A phenylalanine on the N-terminal loop of the target, a GIY-YIG domain-containing protein from Hyphomicrobiales, lay surrounded by side chains of the starting nanobody. Nearby, the nanobody's CDR2 loop covered a proline-rich stretch and a tryptophan, while CDR3 ran alongside a target strand. None of these binders was made or assayed, so every structure and binding effect is a prediction.

Target sequence: MSNLPFRPYTSVSPPTILWHGQSGVRYPFELWPIGTVFRDHPGVYIFCKPAANGNWDAVYIGETKSFQSRLTDGLAQHHQWVSIVHCGASHLCVMHVPGGLTLRERIETDLRRHIKTPCNLQ

Starting nanobody: QVQLVETGGGLVQTGGSLRLSCKASGRVSDINVVGWFRQAPGKERDFVAKILIRLGFTTYADSVKGRFTISRDNASNMVYLLMNNLKPEDTAVYYCAASTVIEQNNNSAEAYDYWGQGTQVTVSS

Folding the sequences together gives this model.
């Protein structure tokens, strides 16, 4: 048990990526390719891409009451979709946040204050 | 808890090659990033290369691009650093480092929670 092999990306659970808020909180997001089918969960999401220096660049930070609605069924109708594609986003980070709009907006704001999205201004 | 052990260091002539190995043990299934760092005498620990274990993305410091290759063997929990065309300025103690999460910036030593003891690489003129 203690020497289980490194997990491949195709496993059931995705890798975790931490995004930092202005408050100092380190938020754990699931890292998925764009096109992933999401369940009907509320939370915060980040469109992102790997950068040439090997870091991750955020393209757009948002919140939704439904990942399924916003990021699966309505993806092509996302109000920022054209800009997100133009900026080269390849991945989509999601973090399930139950507890209502006020909490999701607080987290979204905390992230937006620290994380810059220079290609797609928010 | 994760433990990392580096092997493969040694003395080599300018232009030569070495392959460093990093063996991970413990709760290694949670590792998402492995990096190599190096420290020359009197200098800070510098980023060399990293691999995102589950995604396969690789990244190199500009000073080693085209000469060094990082790779992984997930079945054996090994990460390798193949160093070709070695130069005297590559002389350093090389450290393997690991993190259970991907950070926005994993090119900095602060992003890594687990460290090996290091292996010496010496490149003679």
């Amino acid at each position: 048990m203690s020497n289980l092999p490194f997990r491949p990306y195709t496993s059931v659970s995705p890798p975790t990526i931490l995004w930092h808020g202005q408050s100092g909180v380190r938020y754990p997001f699931e890292l998925w390719p764009i096109g992933t089918v999401f369940r009907d969960h509320p939370g915060v999401y980040i469109f992102c891409k790997p950068a040439a220096n090997g870091n991750w660049d955020a393209v757009y930070i948002g919140e939704t009451k439904s990942f399924q609605s916003r990021l699966t069924d309505g993806l092509a109708q996302h109000h920022q979709w054209v800009s997100i594609v133009h900026c080269g986003a390849s991945h989509l980070c999601v973090m399930h946040v139950p507890g209502g709009l006020t909490l999701r907006e607080r987290i979204e704001t905390d992230l937006r204050r620290h994380i810059k999205t220079p290609c797609n201004l928010q | 808890q994760v433990q990392l052990v580096e092997t493969g260091g040694g003395l080599v002539q300018t232009g030569g090659s070495l392959r460093l190995s990093c063996k991970a043990s413990g709760r290694v299934s949670d590792i998402n990033v492995v990096g190599w760092f190096r420290q020359a005498p009197g200098k800070e620990r510098d980023f060399v290369a990293k691999i995102l274990i589950r995604l396969g993305f690789t990244t190199y410091a500009d000073s080693v691009k085209g000469r060094f290759t990082i790779s992984r063997d997930n079945a054996s929990n090994m990460v390798y650093l193949l160093m070709n065309n070695l130069k005297p300025e590559d002389t350093a103690v090389y450290y393997c480092a690991a993190s259970t999460v991907i950070e926005q910036n994993n090119n900095s030593a602060e992003a890594y929670d687990y460290w090996g003891q290091g292996t010496q690489v010496t490149v003679s003129s």

Numbering runs sequentially along each chain, without an antibody scheme. All mutations were in the nanobody, and each mutant was compared with the parent sequence, the best design up to that point.

The first mutant changed leucine 52 and arginine 54, both in CDR2, to phenylalanine, and the predicted effect was negative. Leu52 had rested on target Trp56, while Arg54 had hydrogen-bonded to the loop from target Tyr9 to Pro14. The mutant could not be placed reliably, leaving the cause unclear.

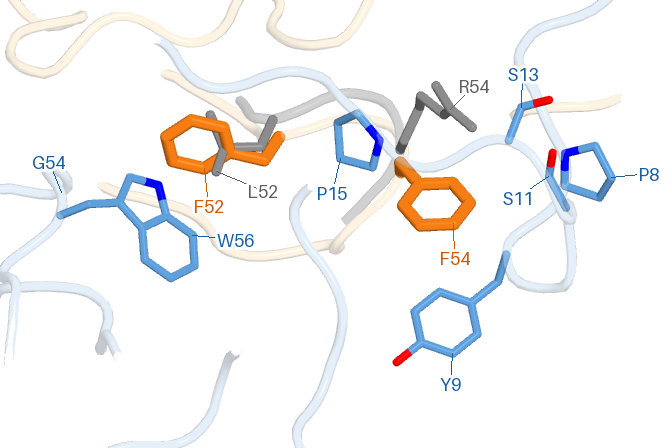
Leucine 52 and arginine 54 to phenylalanine near target Tyr9, Pro15 and Trp56, with old side chains gray, new ones orange and target residues blue. Each close-up shows one of several predicted models, with close polar atoms joined by dashes; the text follows the consensus of the predictions, so the two can differ.

Combining isoleucine 53 to threonine, phenylalanine 57 to glutamine and isoleucine 102 to tyrosine also had a negative predicted effect. The original residues had touched target Phe6, Trp56 and Ile17, respectively. No dependable complex emerged, though making hydrophobic contacts more polar may have been costly.

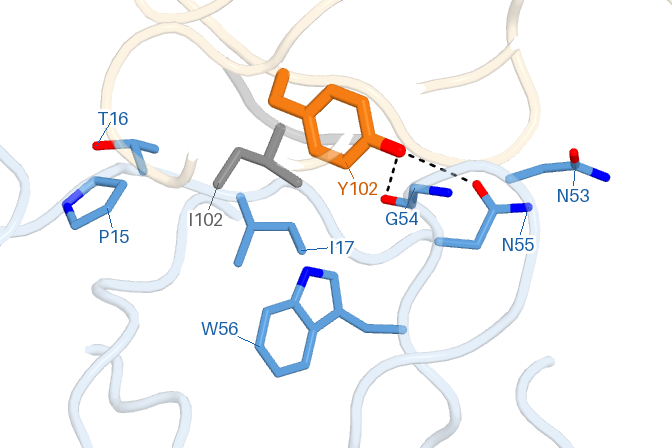
Isoleucine 102 to tyrosine, with target Pro15, Thr16 and Ile17.

For arginine 54 to glutamine alone, the predicted effect was strongly positive. Arginine had held its positive charge close to target Arg7. Glutamine still lay against target Arg7, Tyr9 and Pro15 and hydrogen-bonded to the Ser13 backbone. Relief of charge repulsion probably outweighed the hydrogen bonds it gave up. This became the parent sequence.

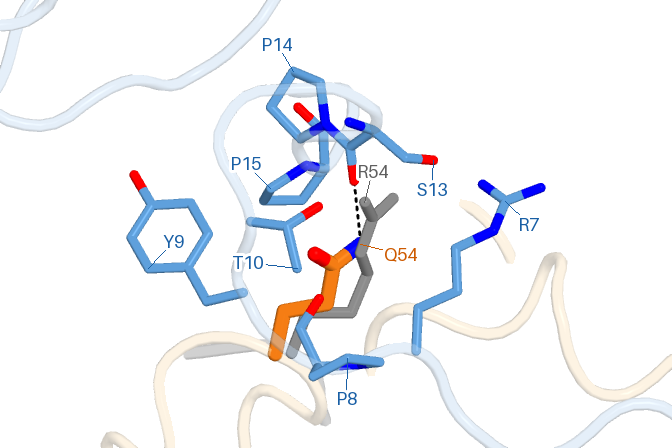
Arginine 54 to glutamine, with target Arg7, Tyr9, Ser13 and Pro15.

Serine 29 to aspartate, paired with glutamate 103 to lysine, had a positive predicted effect. In CDR1, Asp29 formed a salt bridge with target Arg7 and touched Leu4. In CDR3, Lys103 stayed against target Leu18 but lacked glutamate's bonds to His20 and Arg26. One salt bridge was thus traded for another, and neither mutation could be credited alone. Both were kept.

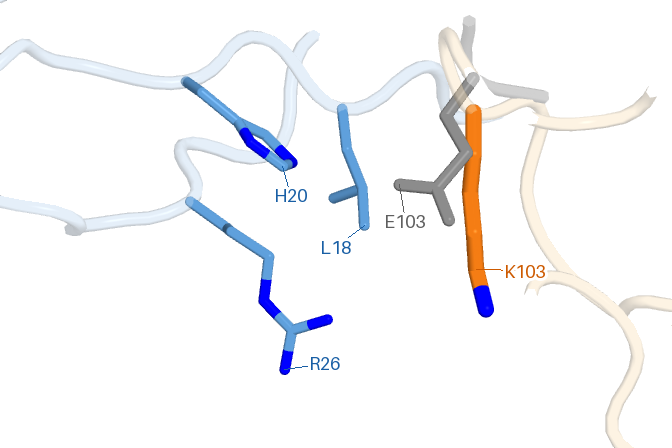
Glutamate 103 to lysine, with target Leu18, His20 and Arg26.

Returning aspartate 29 to serine while changing asparagine 106 to glutamine was positive in the prediction, and the pair was carried forward. Ser29 gave up the salt bridge to target Arg7, so that bridge appeared dispensable. Position 106 only grazed target Asn55 either way, while nanobody Gln104 shifted a hydrogen bond from the target's Trp56 backbone to that of Leu18. These contacts did not clearly explain the gain.

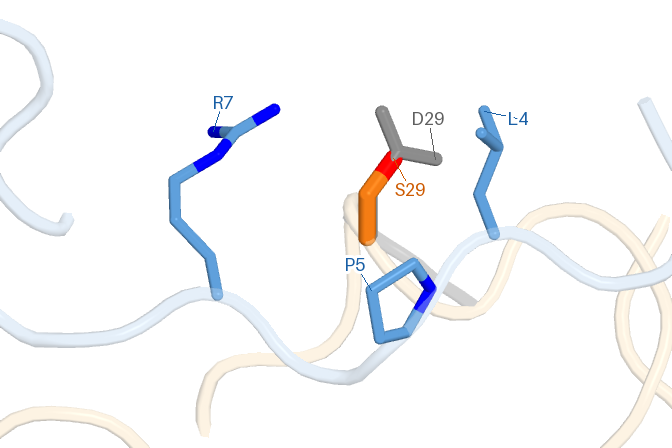
Aspartate 29 to serine, with target Leu4, Pro5 and Arg7.

Leucine 55 to phenylalanine with lysine 103 to isoleucine had a strongly negative predicted effect. Phe55 reached target Leu31 and Pro33 but lost leucine's contact with Trp56, while Ile103 remained on target Leu18. Nanobody Lys50 also lost its hydrogen bond to target Asn55. The larger ring may have fitted poorly, although losing the lysine at 103 could also have mattered.

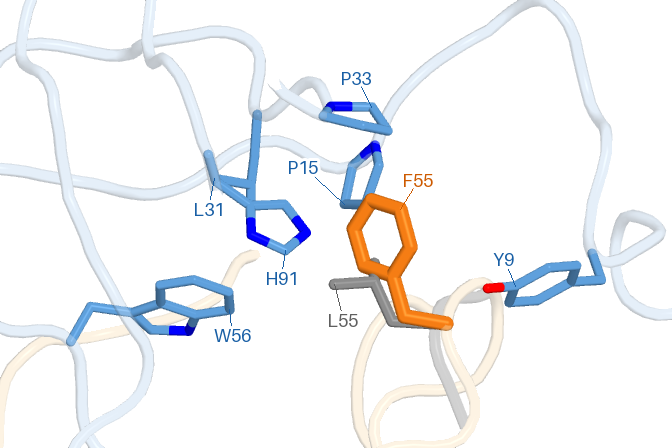
Leucine 55 to phenylalanine, with target Tyr9, Leu31, Pro33 and Trp56.

With glutamine 54 changed to glycine, the predicted effect was negative. Glutamine had leaned on target Arg7, whereas glycine only brushed that loop. Removing the original positive charge was apparently not the whole story: a side chain that filled the space seemed useful too.

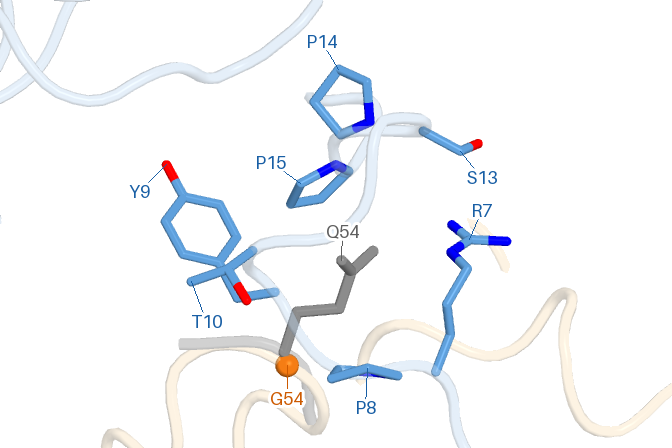
Glutamine 54 to glycine, with target Arg7, Pro8 and Tyr9.

Glutamine 54 to glutamate produced a large negative predicted effect. Despite its opposite charge, glutamate formed no salt bridge with target Arg7 and lay against Pro15 instead. A carboxylate is costly to strip of water and cannot donate hydrogen bonds to backbone carbonyls, which may explain why the neutral amide fared better than either charged residue.

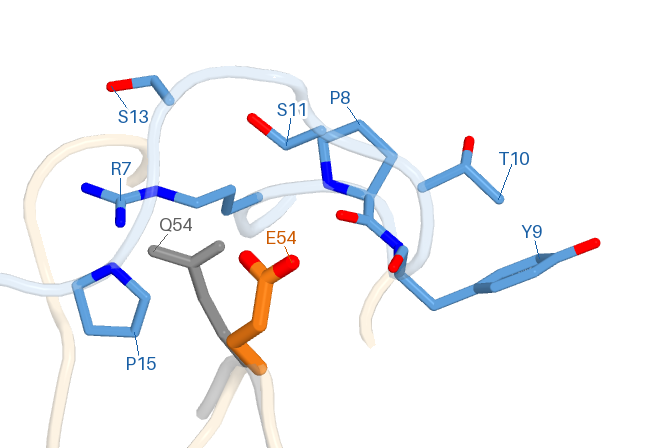
Glutamine 54 to glutamate, with target Arg7, Ser13 and Pro15.

When isoleucine 31 became proline and isoleucine 102 became leucine, the predicted effect was strongly negative. Ile31 had helped enclose target Phe6, and Ile102 had paired its backbone with target Thr16 and Leu18. The mutant's position was uncertain. Proline could have distorted CDR1, or leucine could have suited the strand pairing less well than the beta-branched isoleucine.

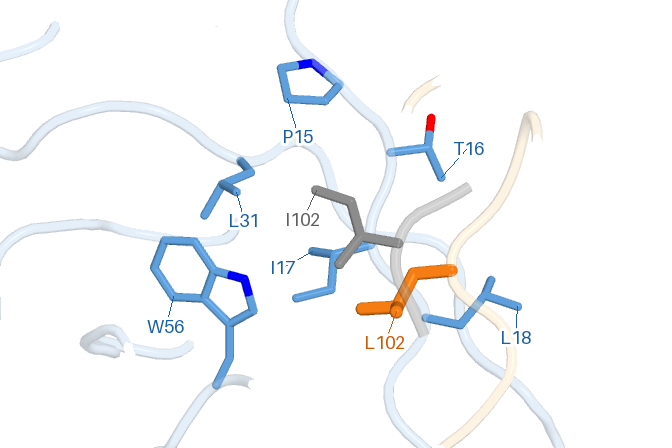
Isoleucine 102 to leucine, overlaid on the parent sequence's pose, with target Thr16, Ile17 and Leu18.

Serine 29 to tryptophan, asparagine 32 to glutamine and phenylalanine 57 to tyrosine together had a positive predicted effect. Where serine had hardly touched, Trp29 spread across target Leu4, Arg7 and Pro8 and made a backbone hydrogen bond to Arg7. Gln32 stayed on target Pro15, and Tyr57 kept target Pro50 and Trp56 but lost His91. The broad indole ring was a plausible contributor, though it was never tried alone. All three entered the parent sequence.

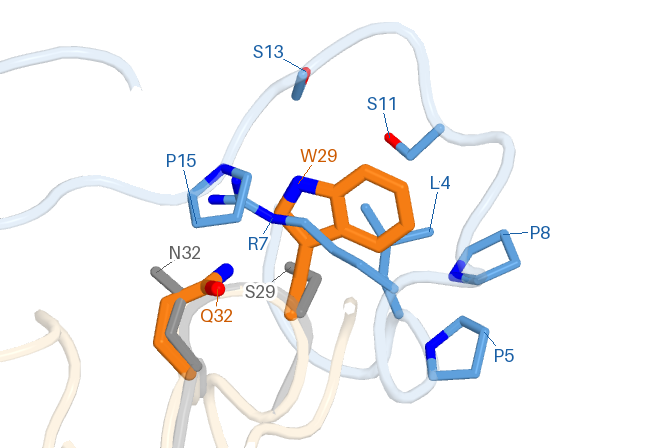
Serine 29 to tryptophan and asparagine 32 to glutamine, with target Leu4, Arg7, Pro8 and Pro15.

The predicted effect of valine 28 to leucine plus glutamine 106 to threonine was strongly negative. Leu28 retained target Pro5 and Phe6 and added a backbone hydrogen bond to Leu4, while Thr106 remained peripheral. Elsewhere, nanobody Lys50, Leu52 and Gln104 lost contacts with target Asn55, Trp56 and Leu18, respectively. A local gain may have come at the expense of the wider fit.

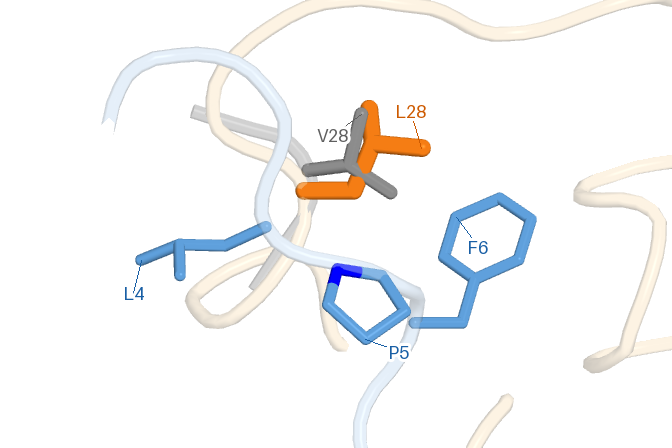
Valine 28 to leucine, with target Leu4, Pro5 and Phe6.

Aspartate 30 to leucine with glutamine 104 to threonine came out negative in the prediction. Position 30 scarcely met target Arg7 in either form. Thr104 still touched target Trp19 but lacked glutamine's hydrogen bond to the Leu18 backbone, perhaps because it was too short. Nanobody Trp29 also lost its packing against target Arg7 and Pro8.

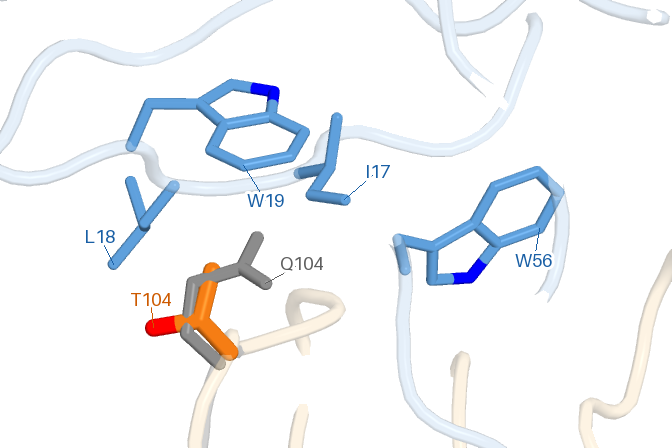
Glutamine 104 to threonine, with target Leu18, Trp19 and Trp56.

On its own, glutamine 32 to isoleucine had a large negative predicted effect. Glutamine had rested on target Pro15, and with isoleucine no trustworthy binding arrangement was found. Since asparagine had also been accommodated here, the position may have needed a polar amide or had no room for branching near the backbone.

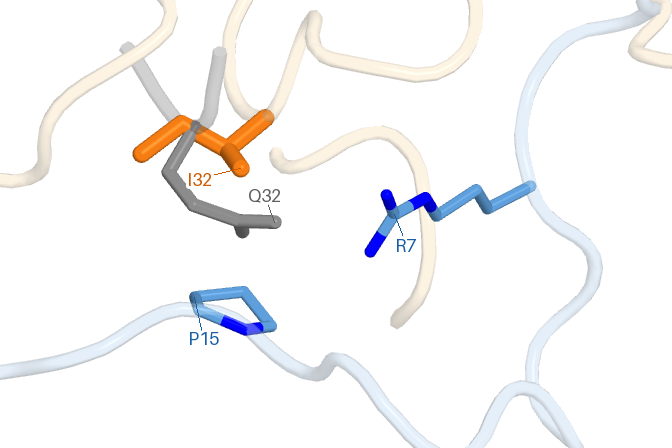
Glutamine 32 to isoleucine, with target Arg7 and Pro15.

Changing valine 28 to threonine, leucine 55 to serine and asparagine 107 to threonine gave a strongly negative predicted effect. Val28 had covered target Pro5 and Phe6, Leu55 had touched target Tyr9 and Trp56, and Asn107 had hydrogen-bonded to the target's Asn53 backbone. The complex was again poorly defined, possibly because hydroxyl groups replaced nonpolar surface next to aromatic rings.

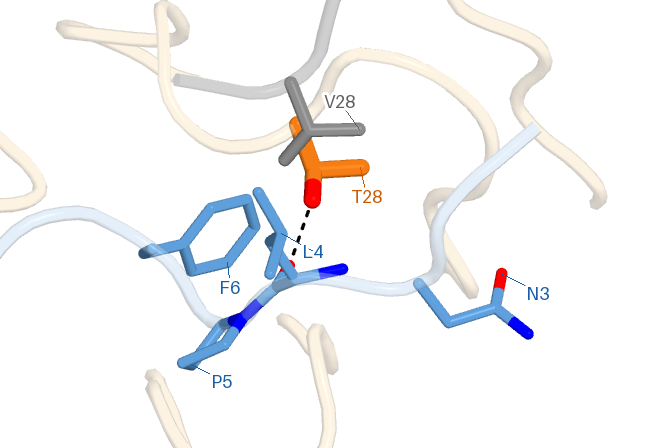
Valine 28 to threonine, with target Pro5 and Phe6.

For glycine 26 to serine, isoleucine 53 to valine and tyrosine 57 to tryptophan, the predicted effect was strongly negative. Trp57 added target His91 to its neighbors, but neither Ser26 nor Val53 held a consistent contact. Ile53 had packed against target Phe6, and nanobody Ala24 and Val28 now lost that ring too. The pocket around it seemed to have loosened, though no single mutation could be blamed.

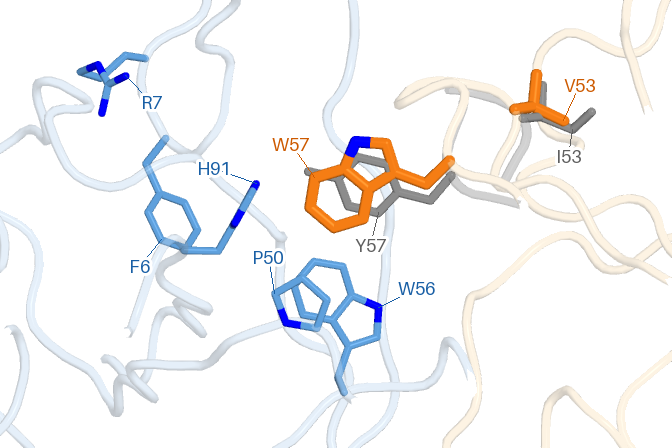
Tyrosine 57 to tryptophan and isoleucine 53 to valine, with target Phe6, Pro50, Trp56 and His91.

The best design overall carried Trp29, Gln32, Gln54, Tyr57, Lys103 and Gln106. Its interface was modelled with confidence, and its predicted effect relative to the start was strongly positive.

Final nanobody: QVQLVETGGGLVQTGGSLRLSCKASGRVWDIQVVGWFRQAPGKERDFVAKILIQLGYTTYADSVKGRFTISRDNASNMVYLLMNNLKPEDTAVYYCAASTVIKQNQNSAEAYDYWGQGTQVTVSS

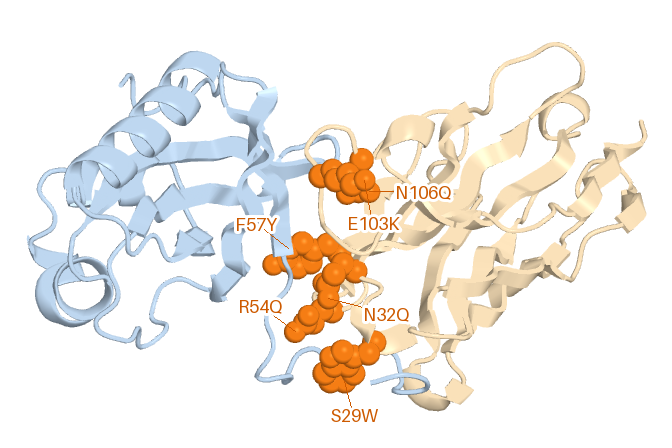
The final complex, with the target pale blue, the nanobody pale orange and side chains that differ from the start as orange spheres.

The predictions favored a binder that enclosed target Phe6 with compact nonpolar side chains, here Ala24, Val28, Ile31, Ile53 and Val79, with Trp29 lying across the adjoining loop. Near target Arg7 and Pro15 they favored neutral amides at binder positions 54 and 32, the clearest lesson from single mutations. Target Trp56 was best served by leucines at binder positions 52 and 55 and phenylalanine or tyrosine at 57. Along the target strand from Thr16 to Trp19, the preferred design paired backbones through Ile102 and added a hydrogen bond from Gln104. The predictions argued against a charge or glycine at binder position 54 and isoleucine at 32. Less certainly, because those mutations came in groups, they also discouraged resizing or adding polarity to the aliphatic residues around target Phe6 and Trp56.